# Tuning a nanobody against bacterial initiation factor IF-1

The target was bacterial translation initiation factor IF-1, a small protein that helps the ribosome start translation.

Target sequence: MQDSDVPANGTTNNTGSSKDFLEAEGEIVELLPAATFRVRLQNGHEILGHLSGRMRMHRIRLLPGDKVKVQMTPYDLTKGRIIYRF

Starting nanobody (VHH, 126 residues): EVQLQASGGGLVQAGGSLRLSCAASGRITDNNAMAWFRQAPGKEREFVTAIVLIGDITSYTDSVKGRFTISRDNAKNTVYLEMNSLKPEDTAVYYCATIPRGLPPGFRRAEYWDYWGQGTQVTVSS

Computed backbone of the complex, before any changes:
């Protein structure tokens, strides 16, 4: 057996209250290649954000200064998914 | 080494509002997360909301989303829970907790939190 096993788990969810998703509000400070964005959260914390599939389907354009909501996981607090523009 | 003091509970009519406070003493850094849990009679302690102090990154249980807001005072080691549109089902003893490292997976389970304050009673009358 070789290998490190990858803990593949992405399926289990019995209720919305059991999700580990996190949210933050921030501001777009820079547009980056490949539809990614530098987002400044509270207290100066900056993350790398990408558009959600829903926002890409609706052709949402983000500009510096736009206020956004990002969704994150506890596994990496330096990256997030932009799910809403205020 | 870390002490938490929760306050602000009381009796309120359904539809009303309350603001709870959790003051921390001792070593609290931006790597800490702070949370509110609640326990109704005969039930286990359940997760309400949490905030990771770096970035003010939050999570809410579904039943309070849109009604409760967690926030913090940058000038004080204090976290707040603003509770609006209160319902009788929100009646519980509310506890605040902190963990000295970021927010681990499974953070909604009470056993992952290291330090706890004494609770404050919230009673919502119909």
């Amino acid at each position: 057996m070789q290998d490190s096993d990858v803990p593949a788990n992405g399926t289990t969810n019995n209720t919305g209250s059991s999700k580990d998703f996190l949210e933050a509000e921030g501001e777009i400070v820079e547009l980056l290649p490949a539809a990614t964005f530098r987002v400044r959260l509270q207290n100066g914390h900056e993350i790398l954000g990408h558009l959600s599939g829903r926002m890409r389907m609706h052709r949402i354009r983000l500009l510096p200064g736009d206020k956004v909501k990002v969704q994150m996981t506890p596994y990496d607090l330096t990256k997030g998914r932009i799910i809403y523009r205020f | 080494e870390v002490q938490l003091q929760a306050s602000g509970g009381g009796l309120v009519q359904a539809g009303g509002s309350l603001r709870l406070s959790c003051a921390a003493s001792g070593r609290i850094t931006d790597n800490n997360a702070m949370a509110w849990f609640r326990q109704a009679p005969g039930k286990e302690r359940e997760f309400v909301t949490a905030i990771v102090l770096i970035g003010d990154i939050t999570s809410y249980t579904d039943s309070v989303k849109g009604r409760f807001t967690i926030s913090r005072d940058n000038a004080k080691n204090t976290v707040y829970l603003e509770m609006n549109s209160l319902k009788p089902e929100d009646t519980a003893v509310y506890y605040c907790a902190t963990i000295p490292r970021g927010l681990p997976p499974g953070f909604r389970r009470a056993e992952y939190w290291d330090y706890w304050g004494q609770g404050t009673q919230v009673t919502v009358s119909s």

The site on IF-1 combined strand residues, including Leu22 to Glu25, Leu41, Gln42 and Met72, with helical Lys19 and Asp20 and loop residues such as Phe21, Asn43, Pro74, Tyr75 and Leu77. Numbering here is sequential along each chain and follows no antibody scheme.

All structures and binding changes were computed, not measured at the bench. A script chose the substitutions and made each variant from the template, meaning the best design so far.

## 1. D56G/L103P/P105S/F107Y

Checked in silico, D56G/L103P/P105S/F107Y looked like a downgrade. It removed a charge from CDR2 and, in CDR3, shifted a proline and added hydroxyl groups. Neither the start nor the variant could be placed reliably on IF-1, so no contacts explained the drop. The start remained the template.

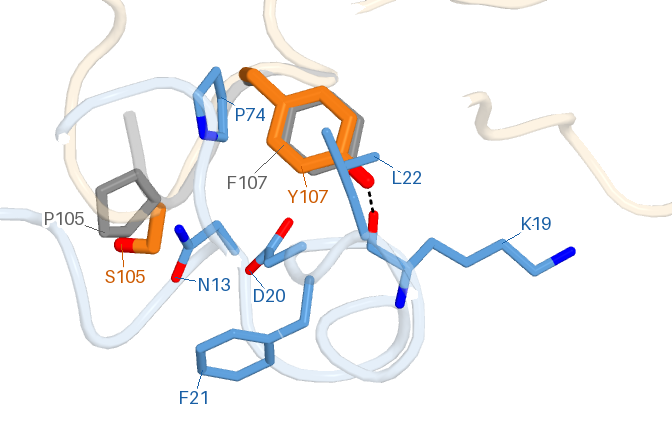
F107Y and P105S near target Asp20, Leu22 and Pro74, with the old binder laid onto the new pose (old side chains gray, new ones orange, target residues blue). These views use one predicted model apiece and draw its polar contacts as dashes; the text follows the consensus of the predictions, so the two can differ.

## 2. G106H/F107N

The model said G106H/F107N weakened the interface. CDR3 traded a flexible glycine and a hydrophobic ring for two polar residues. Either loss might have mattered, but the binding geometry was still uncertain. Both substitutions were dropped.

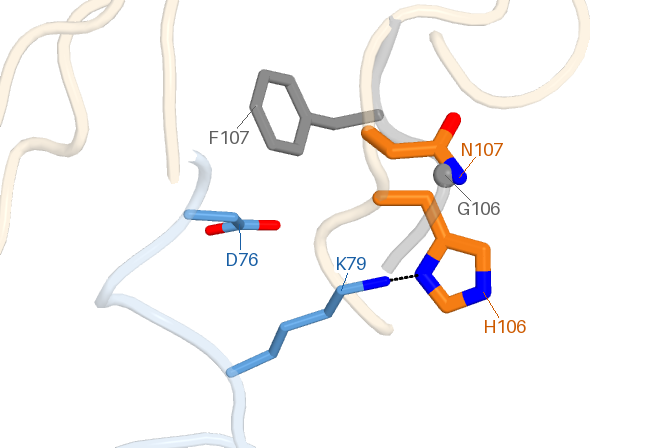
F107N and G106H near target Asp76 and Lys79, with the old binder laid onto the new pose.

## 3. V52T/R108I

Upon V52T/R108I, the complex was predicted to form less readily. CDR2 gained a hydroxyl at nearly constant size, and CDR3 lost a positive charge. Without a trustworthy pose the cause stayed open, and the template was unchanged.

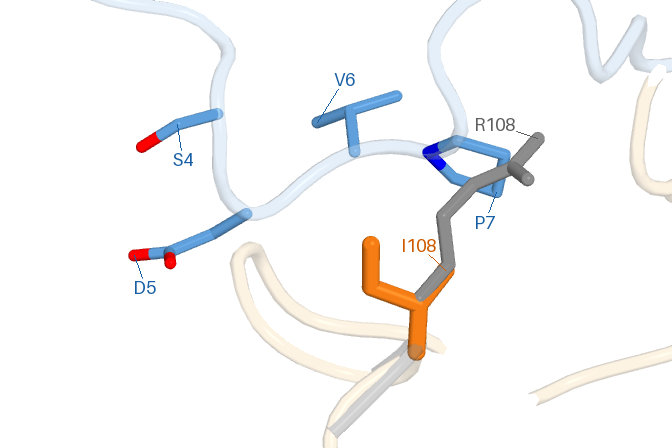
R108I near target Ser4 to Pro7, with the old binder laid onto the new pose.

## 4. L103P

According to the prediction, L103P made the binder better at holding IF-1. The nanobody now settled into a definite pose, although Pro103 in CDR3 only grazed target Pro74. So little contact hardly explained the gain. Proline restricts the backbone, so it may have favored a useful loop shape.

The same substitution had been part of variant 1, where its companions apparently outweighed it. L103P was carried forward.

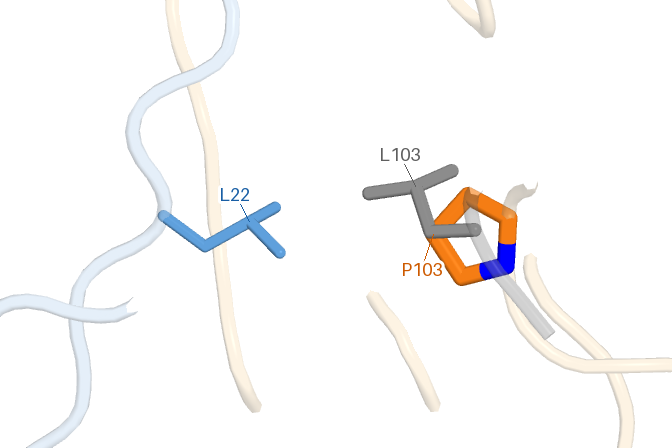
L103P with target Leu22.

## 5. T58Y/P105F

With T58Y/P105F, the design ranked far above the template in predicted binding. In CDR2, Thr58 had made a backbone-to-backbone hydrogen bond with target Glu23. Tyr58 kept it, laid its ring against target Glu23 and Ala24, and hydrogen-bonded to Glu25. Tyrosine suits such an exposed strand, offering a flat packing surface and a hydroxyl with enough reach to meet an acidic neighbor.

In CDR3, Pro105 had touched target Pro74 and Tyr75, whereas Phe105 rested on Tyr75 alone. Binder Pro103 now packed against target Pro74 and Leu77, while framework Arg72 lost its hydrogen bond to target Asn43. The credit could not be divided between the substitutions, and both entered the template.

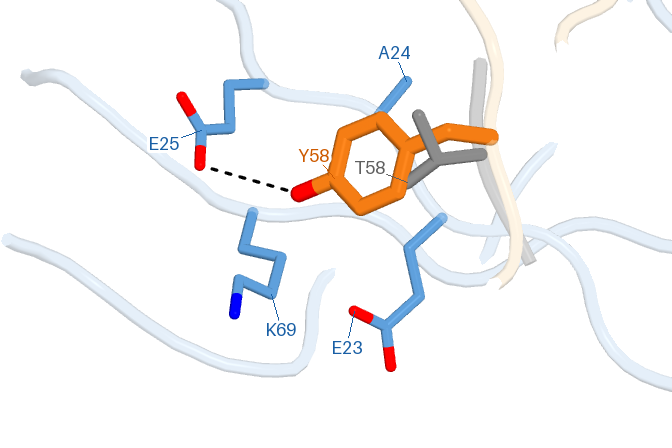
T58Y with target Glu23, Ala24, Glu25 and Lys69.

## 6. G55N/F107L

In silico, G55N/F107L looked like a major downgrade. Binder Gly55 had brushed target Leu41, Gln42, Asn43 and His45, and binder Phe107 had covered target Asp20, Leu22 and Pro74. The variant no longer docked convincingly. Asparagine may have crowded the CDR2 turn, or leucine may have been a poor substitute for the broad ring. Neither was kept.

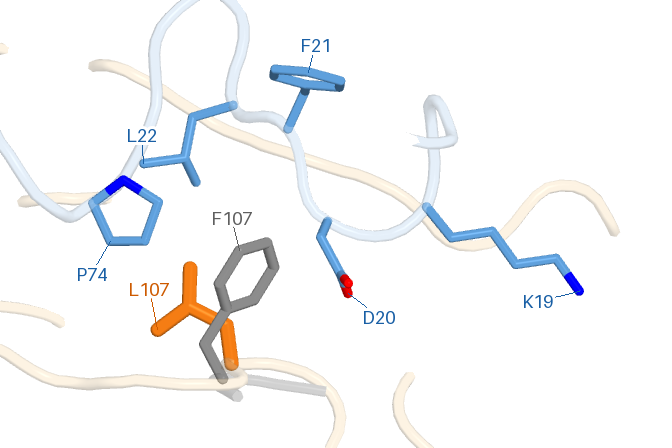
F107L near target Asp20, Leu22 and Pro74, with the variant laid onto the earlier design's pose.

## 7. T29D/D56G/I57L/Y58T

The model said T29D/D56G/I57L/Y58T greatly weakened the interface. Position 29 in CDR1 had no stable contact before or after, but CDR2 lost several. Asp56 had packed against target Gln42 and hydrogen-bonded to Asn43, whereas glycine only skimmed the surface. Leu57 retained the isoleucine's contacts with target Leu22, Ala24 and Met72 but missed Leu41, a reminder that isomers can fit differently.

Thr58 still hydrogen-bonded to the backbone of target Glu23, but lacked the ring packing and the bond to Glu25. Elsewhere, binder Val52 gained target Leu22 and binder Pro103 lost target Leu77. The combined CDR2 losses were the likeliest cause, and the template stood.

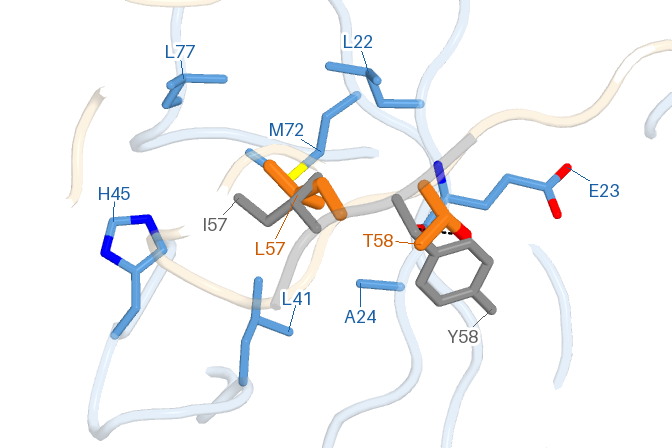
I57L and Y58T with target Leu22, Glu23, Ala24, Leu41 and Met72.

## 8. I57S/Y58D/P103G/F105K

Upon I57S/Y58D/P103G/F105K, the complex was expected to form far less readily. All four original residues had packed against IF-1, and no reliable pose survived their replacement. Serine probably left the hydrophobic patch around target Leu22 uncovered, while aspartate would have put a negative charge beside target Glu23 and Glu25. CDR3 also lost a backbone restraint and its ring against target Tyr75. The individual costs could not be separated, and the variant was discarded.

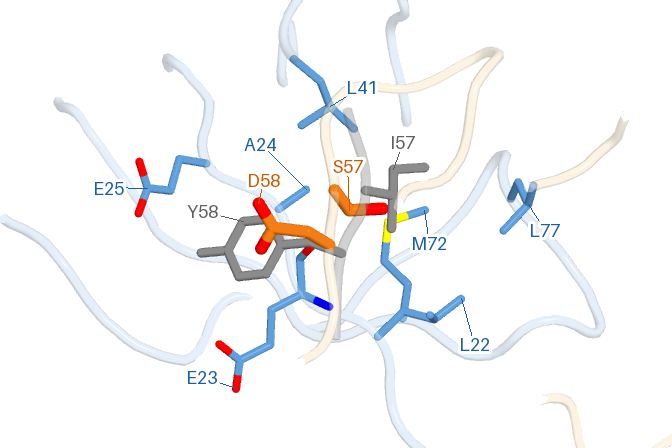
I57S and Y58D near target Leu22 to Glu25, Leu41 and Met72, with the variant laid onto the earlier design's pose.

## 9. D56G/G102K

According to the prediction, D56G/G102K left the binder about as good at holding IF-1. Gly56 again gave up the aspartate's contacts with target Gln42 and Asn43, but neighboring Gly55 formed a backbone-to-backbone hydrogen bond with that glutamine. In CDR3, Lys102 reached target Leu77, where glycine had made no lasting contact. Binder Val52 and Ile57 also met that leucine, while Pro103 left both it and target Pro74.

Gains and losses may have cancelled, which suggested that D56G alone did not account for variant 7. The template was retained.

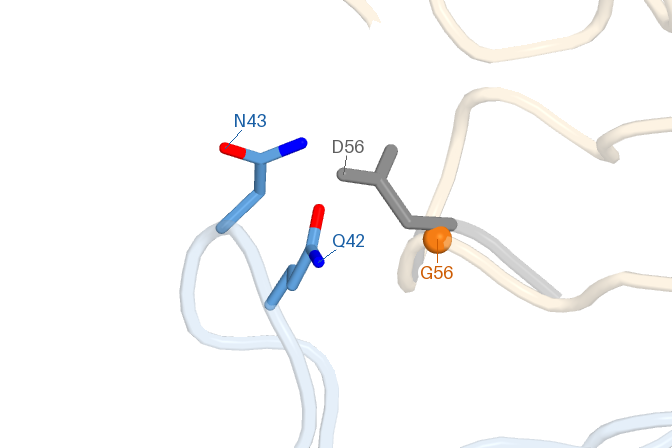
D56G with target Gln42 and Asn43.

## 10. L53Y/D56N

With L53Y/D56N, the design ranked below the template as a predicted binder. Leu53 had only grazed target Asn43, whereas Tyr53 hydrogen-bonded to it through its own backbone. Asn56 preserved the aspartate's contacts with target Gln42 and Asn43. The contacts therefore did not explain the decline, though extra bulk at 53 or the lost charge at 56 might have. Neither substitution was kept.

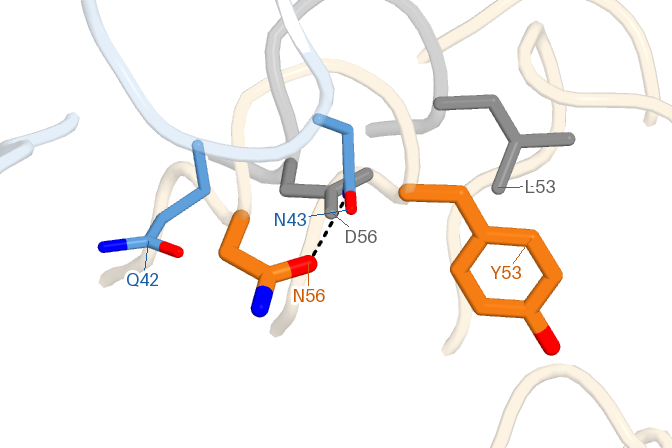
D56N and L53Y with target Gln42 and Asn43.

## 11. I99M/F107Y

Checked computationally, I99M/F107Y looked like an upgrade. Tyr107 kept the phenylalanine's packing against target Asp20, Leu22 and Pro74 and added a hydrogen bond to the backbone of Phe21. Binder Val52 and Ile57 gained target Leu77, and binder Phe105 reached target Asp20. In exchange, binder Ser59 lost its bond to the target's Phe21 backbone, and Pro103 came away from target Pro74 and Leu77.

Adding a donor while keeping the ring was a plausible benefit, although it had not rescued variant 1. Position 99 made no stable target contact either way, but could have influenced CDR3 from within. Both substitutions were carried forward.

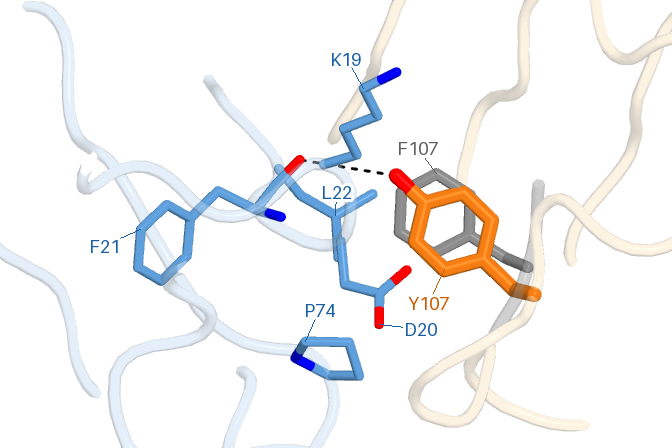
F107Y with target Asp20, Phe21, Leu22 and Pro74.

## 12. S59N/G102H/R109Q/A110P

The model said S59N/G102H/R109Q/A110P strengthened the interface. Ser59 had been in glancing contact with target Phe21 and Leu22, while the longer Asn59 hydrogen-bonded to the backbone of target Lys19. His102 supplied packing against target Leu77 that glycine had not. Binder Phe105 spread onto target Gly16 and Phe21, and Tyr107 switched its hydrogen bond from the backbone of target Phe21 to that of Asp20.

Positions 109 and 110 had no persistent target contact before or after, so any contribution was probably through loop shape or charge. All four entered the template, with none tested alone.

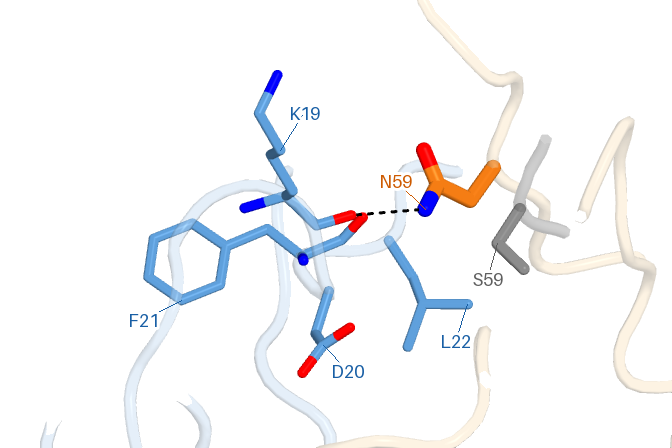
S59N with target Lys19, Asp20, Phe21 and Leu22.

## 13. Y112A

Upon Y112A, the complex was predicted to form about as readily. Neither tyrosine nor alanine at this CDR3 position held a steady contact with IF-1, which probably explained why a whole ring could go with little effect. The template kept Tyr112.

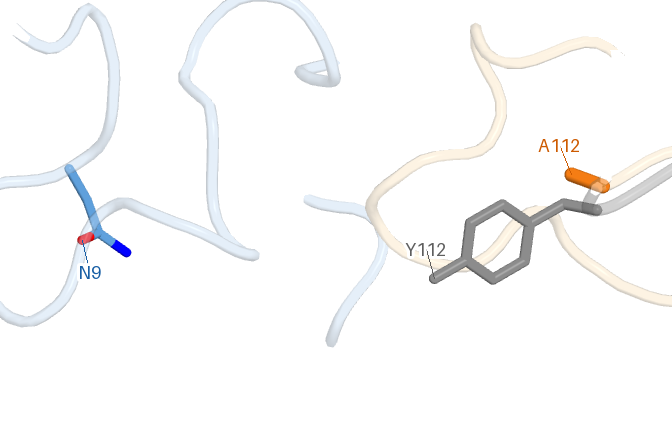
Y112A with target Asn9.

## 14. N59Q/F105I

According to the prediction, N59Q/F105I made the binder much worse at holding IF-1. Gln59, one methylene longer than asparagine, bonded to the backbone of target Phe21 instead of Lys19. Phe105 had bridged two target segments, touching Gly16, Asp20 and Phe21 on one side and Thr73, Pro74 and Tyr75 on the other. Isoleucine retained only Asp20, Pro74 and Tyr75.

Target Asp20 also lost its backbone hydrogen bond from binder Tyr107 and its salt bridge with binder Arg108. Two modest-looking substitutions thus seemed to disturb a wider network, and both were dropped.

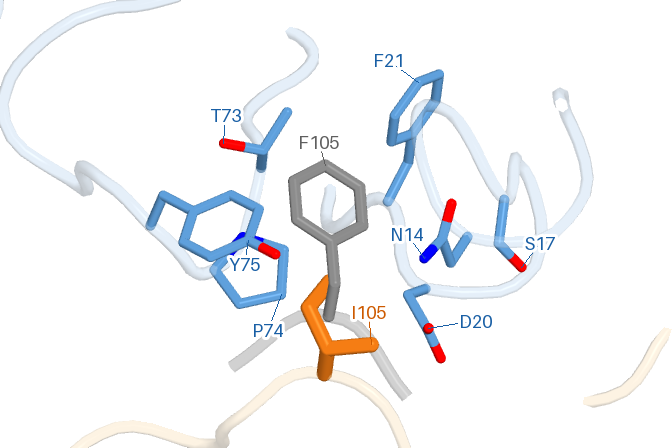
F105I with target Asp20, Phe21, Thr73, Pro74 and Tyr75.

## 15. F105P/Y107F

With F105P/Y107F, the design fell below the template in predicted binding. Both positions had reverted to their starting residues. Pro105 covered only target Pro74 and Tyr75, while Phe107 kept its packing but had no hydroxyl for the backbone of target Asp20.

Binder Arg108 again lost its salt bridge and Val52 left target Leu77. A new bond from binder Asn59 to the backbone of target Phe21 apparently did not compensate. The template stayed as it was.

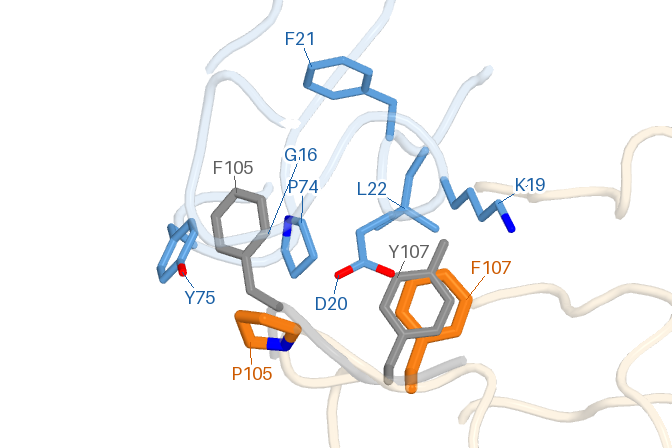
F105P and Y107F with target Gly16, Asp20, Phe21, Leu22, Pro74 and Tyr75.

## 16. L53F/G106K

Run in silico, L53F/G106K looked like a large downgrade. Phe53 kept the leucine's backbone hydrogen bond to target Asn43. Gly106 had bonded through its backbone to target Asp20, but Lys106 made no stable contact despite its complementary charge. Binder Val52 lost target Leu77 and binder Phe105 lost target Phe21, whose backbone gained a bond from binder Asn59.

Glycine may have allowed a loop conformation that lysine disfavors. However, an aromatic residue at 53 had also accompanied the decline in variant 10, so either substitution could have contributed. Neither was kept.

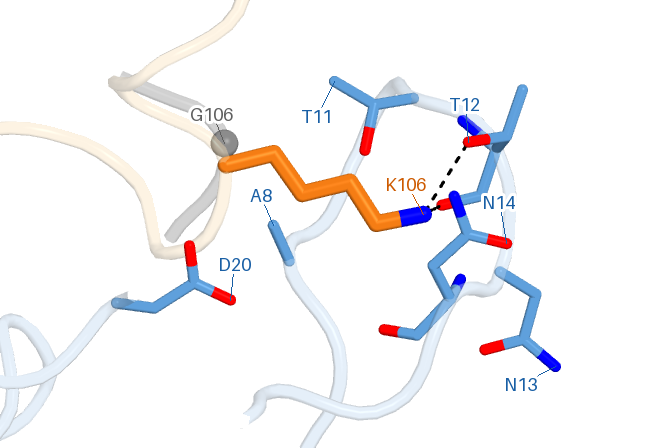
G106K with target Ala8, Thr11 to Asn14, and Asp20.

## The best design and what IF-1 favored

Variant 12 was the best overall and ranked far above the start in predicted binding. It carried T58Y/S59N/I99M/G102H/L103P/P105F/F107Y/R109Q/A110P, and its interface was modelled with confidence.

Final sequence: EVQLQASGGGLVQAGGSLRLSCAASGRITDNNAMAWFRQAPGKEREFVTAIVLIGDIYNYTDSVKGRFTISRDNAKNTVYLEMNSLKPEDTAVYYCATMPRHPPFGYRQPEYWDYWGQGTQVTVSS

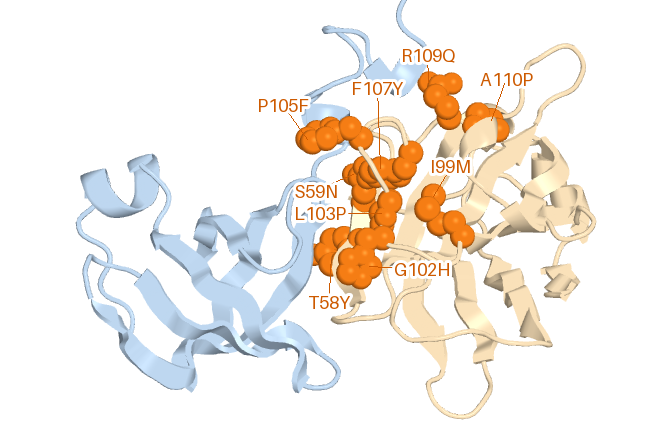
The whole final complex, with IF-1 pale blue, the binder pale orange and side chains that differ from the start as orange spheres.

In CDR2, the predictions favored a branched hydrophobe, Ile57, on the patch formed by target Leu22, Ala24, Leu41, Met72 and Leu77. Beside it, they favored Tyr58 along target Glu23 to Glu25 and a short amide, Asn59, at the backbone of target Lys19. Binder Asp56, the Leu53 backbone and framework Asn74 hydrogen-bonded to target Asn43, although Asp56 appeared replaceable in one context.

In CDR3, they favored a broad ring at 105 bridging two target segments, a ring with a hydroxyl at 107, and a side chain at 102 able to reach target Leu77. Binder Gly106, Tyr107 and positively charged Arg108 converged on target Asp20. Pro103, the only substitution shown to help on its own, probably worked by shaping the loop.

Most warnings came from combined substitutions and were therefore less certain. The predictions argued against small polar or acidic residues at binder positions 57 and 58, removing the rings at 105 or 107, replacing Gly106, and adding aromatic bulk at 53.